# Shaping a minibinder for a putative pterin-4-alpha-carbinolamine dehydratase

A tryptophan sits in a loop at one end of this site, which continues across strands and acidic loops to a short helix. The target is a putative pterin-4-alpha-carbinolamine dehydratase from Pseudohongiella nitratireducens, and the binder is a helical protein of 63 residues. All structures and outcomes here are computed, and none is measured in an assay.

Target sequence: MSEEPAKSELLAAQSCQPCRRDSKPLNQKELPAWLEKLPDWLVTHHEGVPRLQREFPFEDFTQGVAFADQLAALADENDHHPELLISWGCVSVRWWTHSINGLHANDFIMAAKTDLLFAS

Starting binder: NDEDLKMLRKMQKMLEKMFQMIQKMRRDYDLSKKDFRKLYKIKRDIRRALNKLQIEILKAEAQ

Predicted starting complex, target first:
């Protein structure tokens, strides 16, 4: 039975675009369509700044660190980097675009790539 | 409408509290691997419900 890999897989296949300093964050009308593609992700706020966040489970700490290392390589390849919190059995991943203090299409693209990385 | 939005936001706060309680339980108790997996599955279901709820709130706010 197929889960929603087609929506997130199509999103993950996209390339991140350079984010210009004058780019506007995704607005209330735009966000629903993006979030629908990523059912395991939530928008959370920290000091008023929205972030796209998901937690990933692992059997132990070492497996979590290995995942974070793979994600770091992915982030470097795409020149877009997350915030990571590594805890025993769990890695929390947060995407947002610092230069606009908000969410950009690139954050959703990277979240989809993160999902594929975890599933591989 | 405004009453629907108020209800959605109230549900969101309730689910967020449950999510935080589960995270605290995982930190505060020395859980077996089996219990850890059970709590993660419950947390995942709450997270997916929160995702759908965030979408509905955003749509309602855009009207």

Mutations are always in the binder. Each mutant is made from, and compared with, the current lead, initially the starting binder.

## The second helix, end to end

What happens with F36L+R37N?

Result: Predicted binding is essentially unchanged, and the mutant is set aside. The binder loses F36's contact with target G89 and R37's salt bridge to target E59. Binder K33 pairs with that glutamate instead, which may compensate.

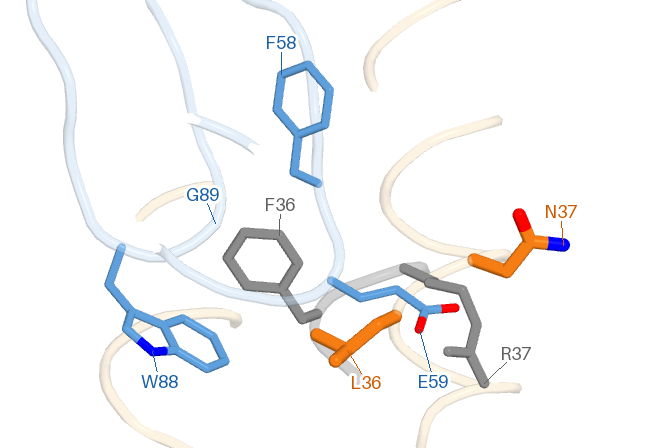
F36L+R37N near target F58, E59, W88 and G89, with old side chains gray, new ones orange and target residues blue. These views use one predicted model apiece and draw its polar contacts as dashes; a bond that most other predictions lack is treated as absent in the text.

How does Y40M+N51R fare?

Result: The modelled interaction gets weaker, so neither mutation is kept. Methionine rests against target P57, as tyrosine did. Arginine trades asparagine's hydrogen bonds to the target backbone at L38 and W41 for bonds at L35, E36 and L38. These contacts do not reveal which mutation is costly.

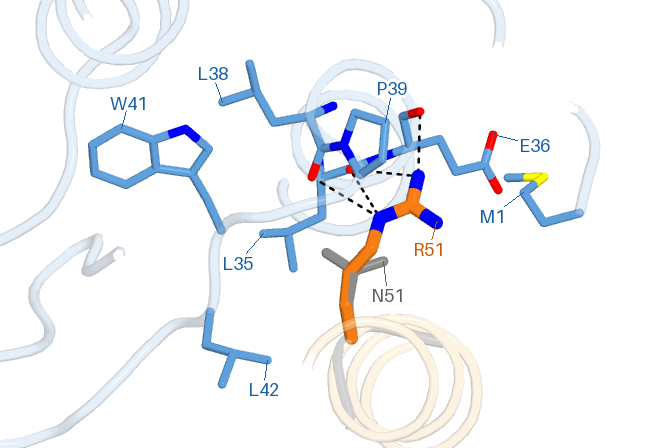
N51R with target L35, E36, L38, P39 and W41.

What does Q54F+E61S do?

Result: The calculation disfavors it. Phenylalanine lies against target L35 and V43 but cannot make glutamine's hydrogen bond to the V43 backbone. The short serine only grazes target Q28, to which glutamate was hydrogen-bonded. Either lost bond could matter.

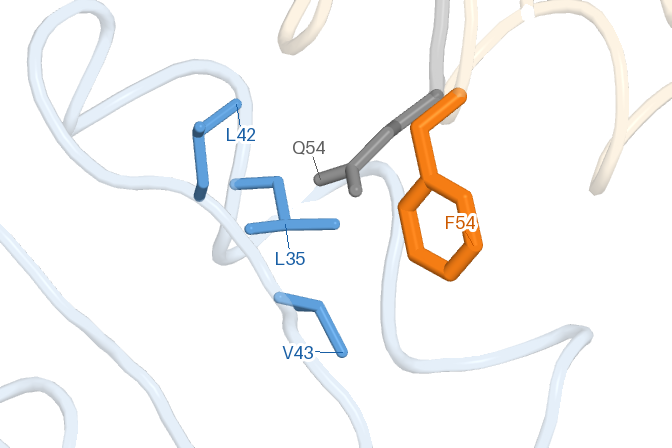
Q54F with target L35, L42 and V43.

## Side chains across both helices

What comes of Q23R, in the first helix?

Result: The predicted effect is neutral. A hydrogen bond to target E55 becomes a salt bridge, while binder F36 loses touch with target G89. The charge pair offers no evident advantage, and glutamine stays.

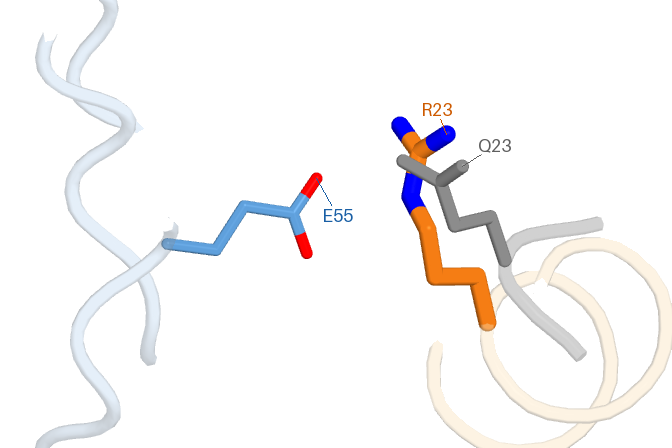
Q23R with target E55.

Does E56R, in the second helix, make a difference?

Result: Predicted binding is about the same. Neither side chain keeps in contact with the target, probably explaining why a charge reversal matters so little.

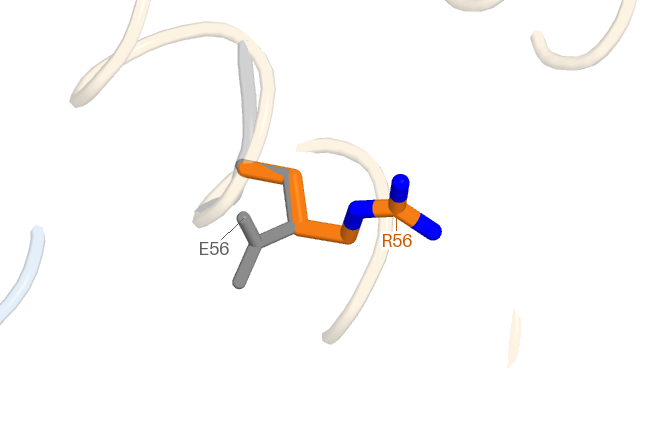
E56R, with no target residue near enough to draw.

How does R47F+K59F compare?

Result: The predicted effect is negative. Both rings touch the target, F47 at D40, W41 and L42, and F59 at P32. However, the hydrogen bond to the target's D40 backbone and the salt bridge to its E36 disappear. Nonpolar contact seems a poor substitute at one or both positions.

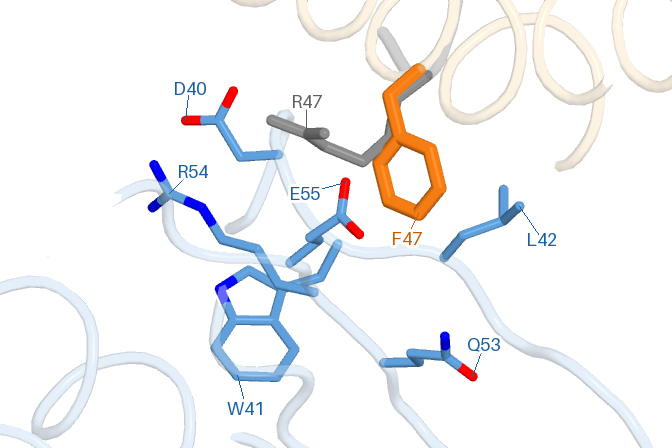
R47F with target D40, W41, L42 and R54.

What about Q23R+Y40F?

Result: The calculation has no real preference, so the current lead stands. Arginine again pairs with target E55, and phenylalanine touches target C90 as well as P57. Tyrosine's hydroxyl appears dispensable here.

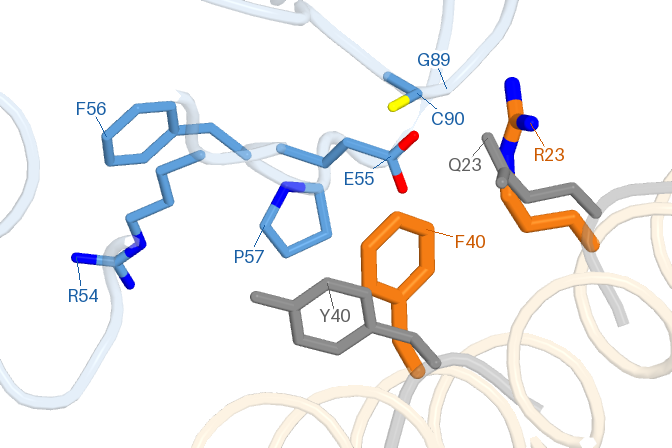
Q23R+Y40F with target E55, P57 and C90.

What follows from I42M?

Result: The modelled interaction is about as strong as before. This second-helix position makes no lasting target contact with either side chain. Binder Q23 loses its hydrogen bond to target E55 at no apparent cost.

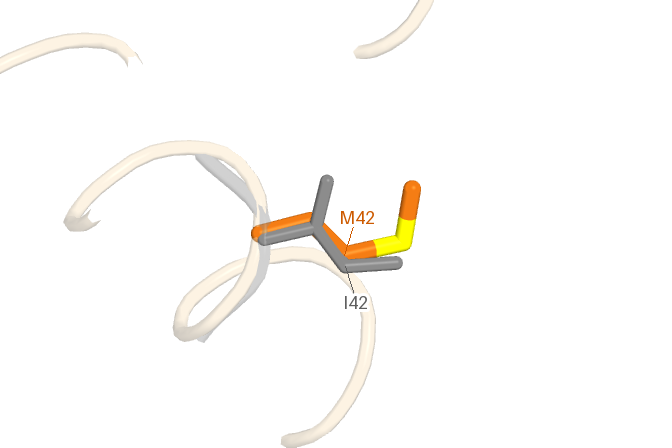
I42M, with no target residue within drawing range.

## The target's helix and adjoining loop

How does N51L fare?

Result: Predicted binding is sharply reduced. Asparagine hydrogen-bonds to the target backbone at L38 and W41, whereas the similarly sized leucine merely rests against target L35 and P39. Covering those backbone groups without giving them a polar partner is the likely penalty.

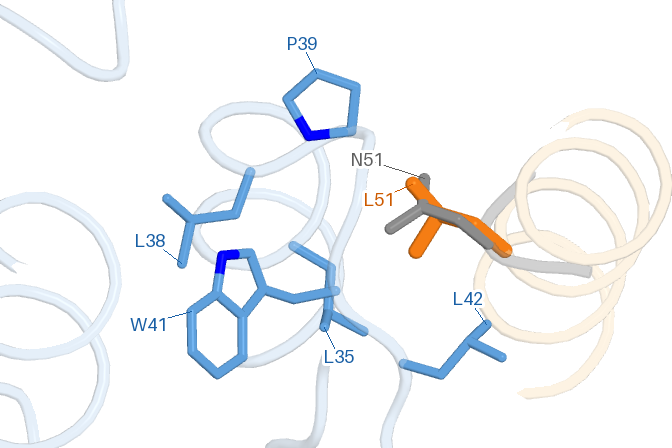
N51L with target L35, L38, P39 and W41.

What is the effect of R48Q+K59R?

Result: Predicted binding is roughly unchanged, and the pair is not kept. Glutamine replaces the salt bridge to target D40 with a hydrogen bond, and arginine preserves lysine's contacts with target P32 and E36. Binder Q23 and K43 both release target E55, suggesting that those links are expendable.

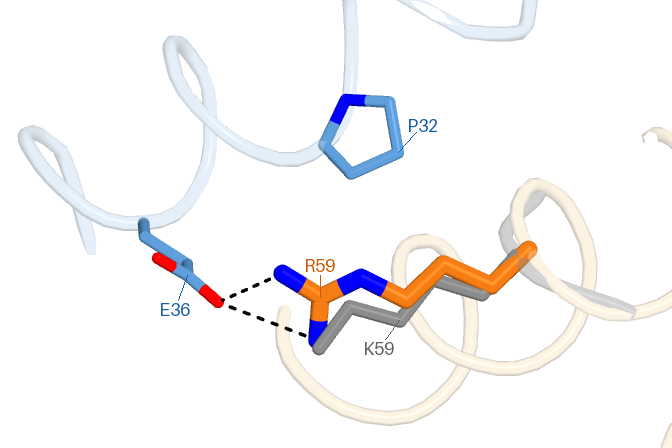
K59R with target P32 and E36.

## Along the target's strands

What does F19L do in the first helix?

Result: The predicted effect is positive, and this mutant becomes the current lead. Neither side chain holds a target contact, so the cause is probably indirect. Binder R47 leaves target D40 and the like-charged R54, and hydrogen-bonds to the side chain and backbone of target Q53. The smaller leucine may permit this more comfortable arrangement.

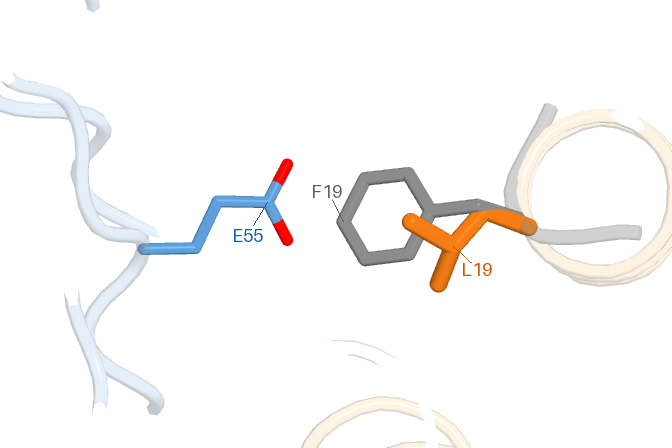
F19L with target E55.

How does Y40M+K43I compare?

Result: Predicted binding is improved, and both mutations join F19L in the current lead. Methionine keeps contact with target P57 but gives up the hydrogen bond that tyrosine makes to the target's E55 backbone in the F19L design. Isoleucine only brushes E55, ending lysine's salt bridge, while binder R48 gains contact with target P39. The contacts do not readily explain the gain, and neither mutation can be credited alone.

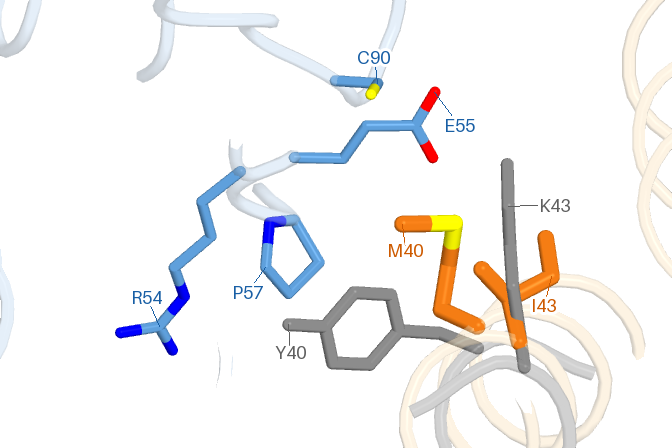
Y40M+K43I with target R54, E55, P57 and C90.

What happens with R47Q+E61H?

Result: The modelled interaction gets much weaker. The shorter glutamine loses arginine's hydrogen bonds to target Q53 and only skims target L42, and binder Q23 and R26 let go of target E55. Histidine retains the hydrogen bond to target Q28. R47Q is therefore the likelier cause, though it is not tested alone.

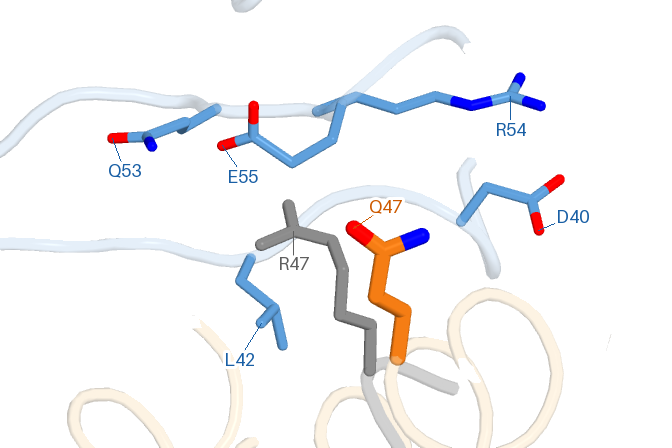
R47Q with target D40, L42, Q53, R54 and E55.

## Around target V43, P39 and W88

What comes of K33W+Q54I?

Result: The calculation strongly disfavors it. Tryptophan lies across target P57, F58 and E59, where lysine made only a glancing contact with E59. Isoleucine loses glutamine's contact with target L42 and its hydrogen bond to the target's V43 backbone, and the binder shifts position. The new bulk, the missing bond or both may be responsible.

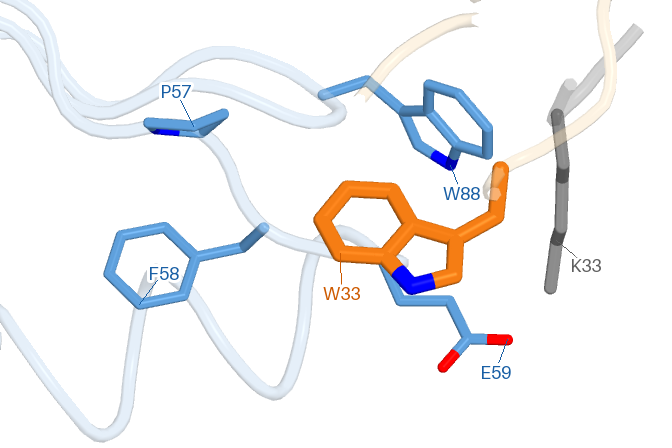
K33W with target P57, F58, E59 and W88.

What does N51R do by itself?

Result: Predicted binding is about unchanged, so asparagine stays. Arginine hydrogen-bonds to the target backbone at L35, E36 and L38, where asparagine uses L35, L38 and W41. Unlike leucine, it apparently satisfies this stretch. Both halves of the disfavored Y40M+N51R are present here, so their effect seems to depend on the surrounding sequence.

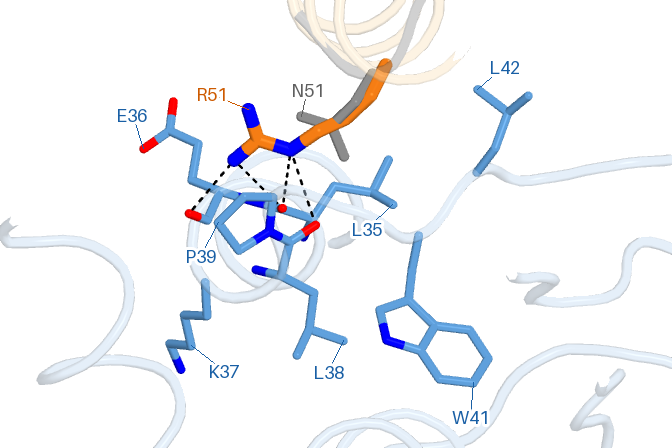
N51R with target L35, E36, L38, P39 and W41.

How does R37F+I43S fare?

Result: The predicted effect is neutral, and the pair is set aside. Phenylalanine exchanges the salt bridge to target E59 for contact with target P57, F58, E59, W88 and G89. Serine, like isoleucine, hardly reaches target E55, and binder R47 loses its bond to the target's Q53 backbone. Gains and losses may cancel.

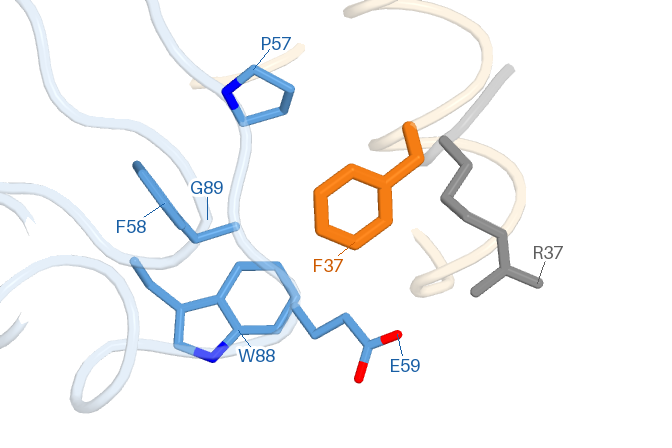
R37F with target P57, F58, E59, W88 and G89.

## What the target wants

The best design overall carries F19L+Y40M+K43I. Its predicted binding is greatly improved over the start, and its interface is modelled with confidence.

Final binder: NDEDLKMLRKMQKMLEKMLQMIQKMRRDYDLSKKDFRKLMKIIRDIRRALNKLQIEILKAEAQ

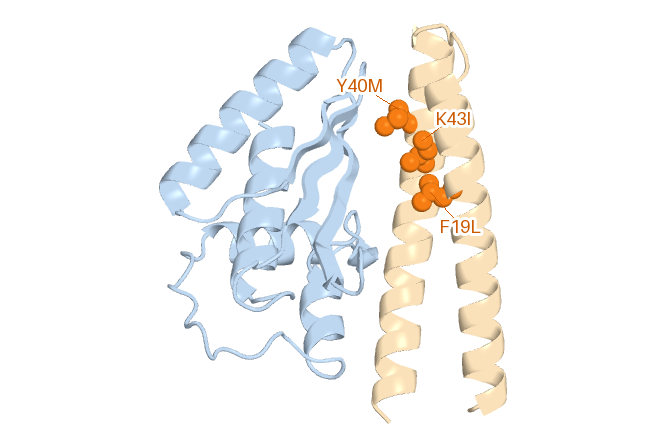
The final complex, with the target pale blue, the binder pale orange and side chains that differ from the start as orange spheres.

The predictions favor a second helix that offers hydrogen bonds to the target's backbone. Binder position 51 gives the clearest evidence: it suits a donor, asparagine or in the final design arginine, facing the stretch from target L35 to W41. Binder R47 at target Q53 and binder Q54 at target V43 also look worth keeping, although their replacements all come paired with another mutation.

Nonpolar contacts surround these bonds. Binder L50 meets target L42, binder I55 and L58 lie along the target's helix, and binder F36 touches target W88 and G89, though position 36 appears tolerant. The calculation favors leucine over phenylalanine at binder position 19, and methionine at 40, against target P57, together with isoleucine at 43.

Salt bridges look more negotiable, since those from binder positions 37, 43 and 48 can go without a predicted loss in the combinations tried. The predictions argue mainly against replacing backbone-bonding side chains at 47, 51 and 54 with hydrophobic ones, and against assuming that a larger ring with more contact makes a better binder.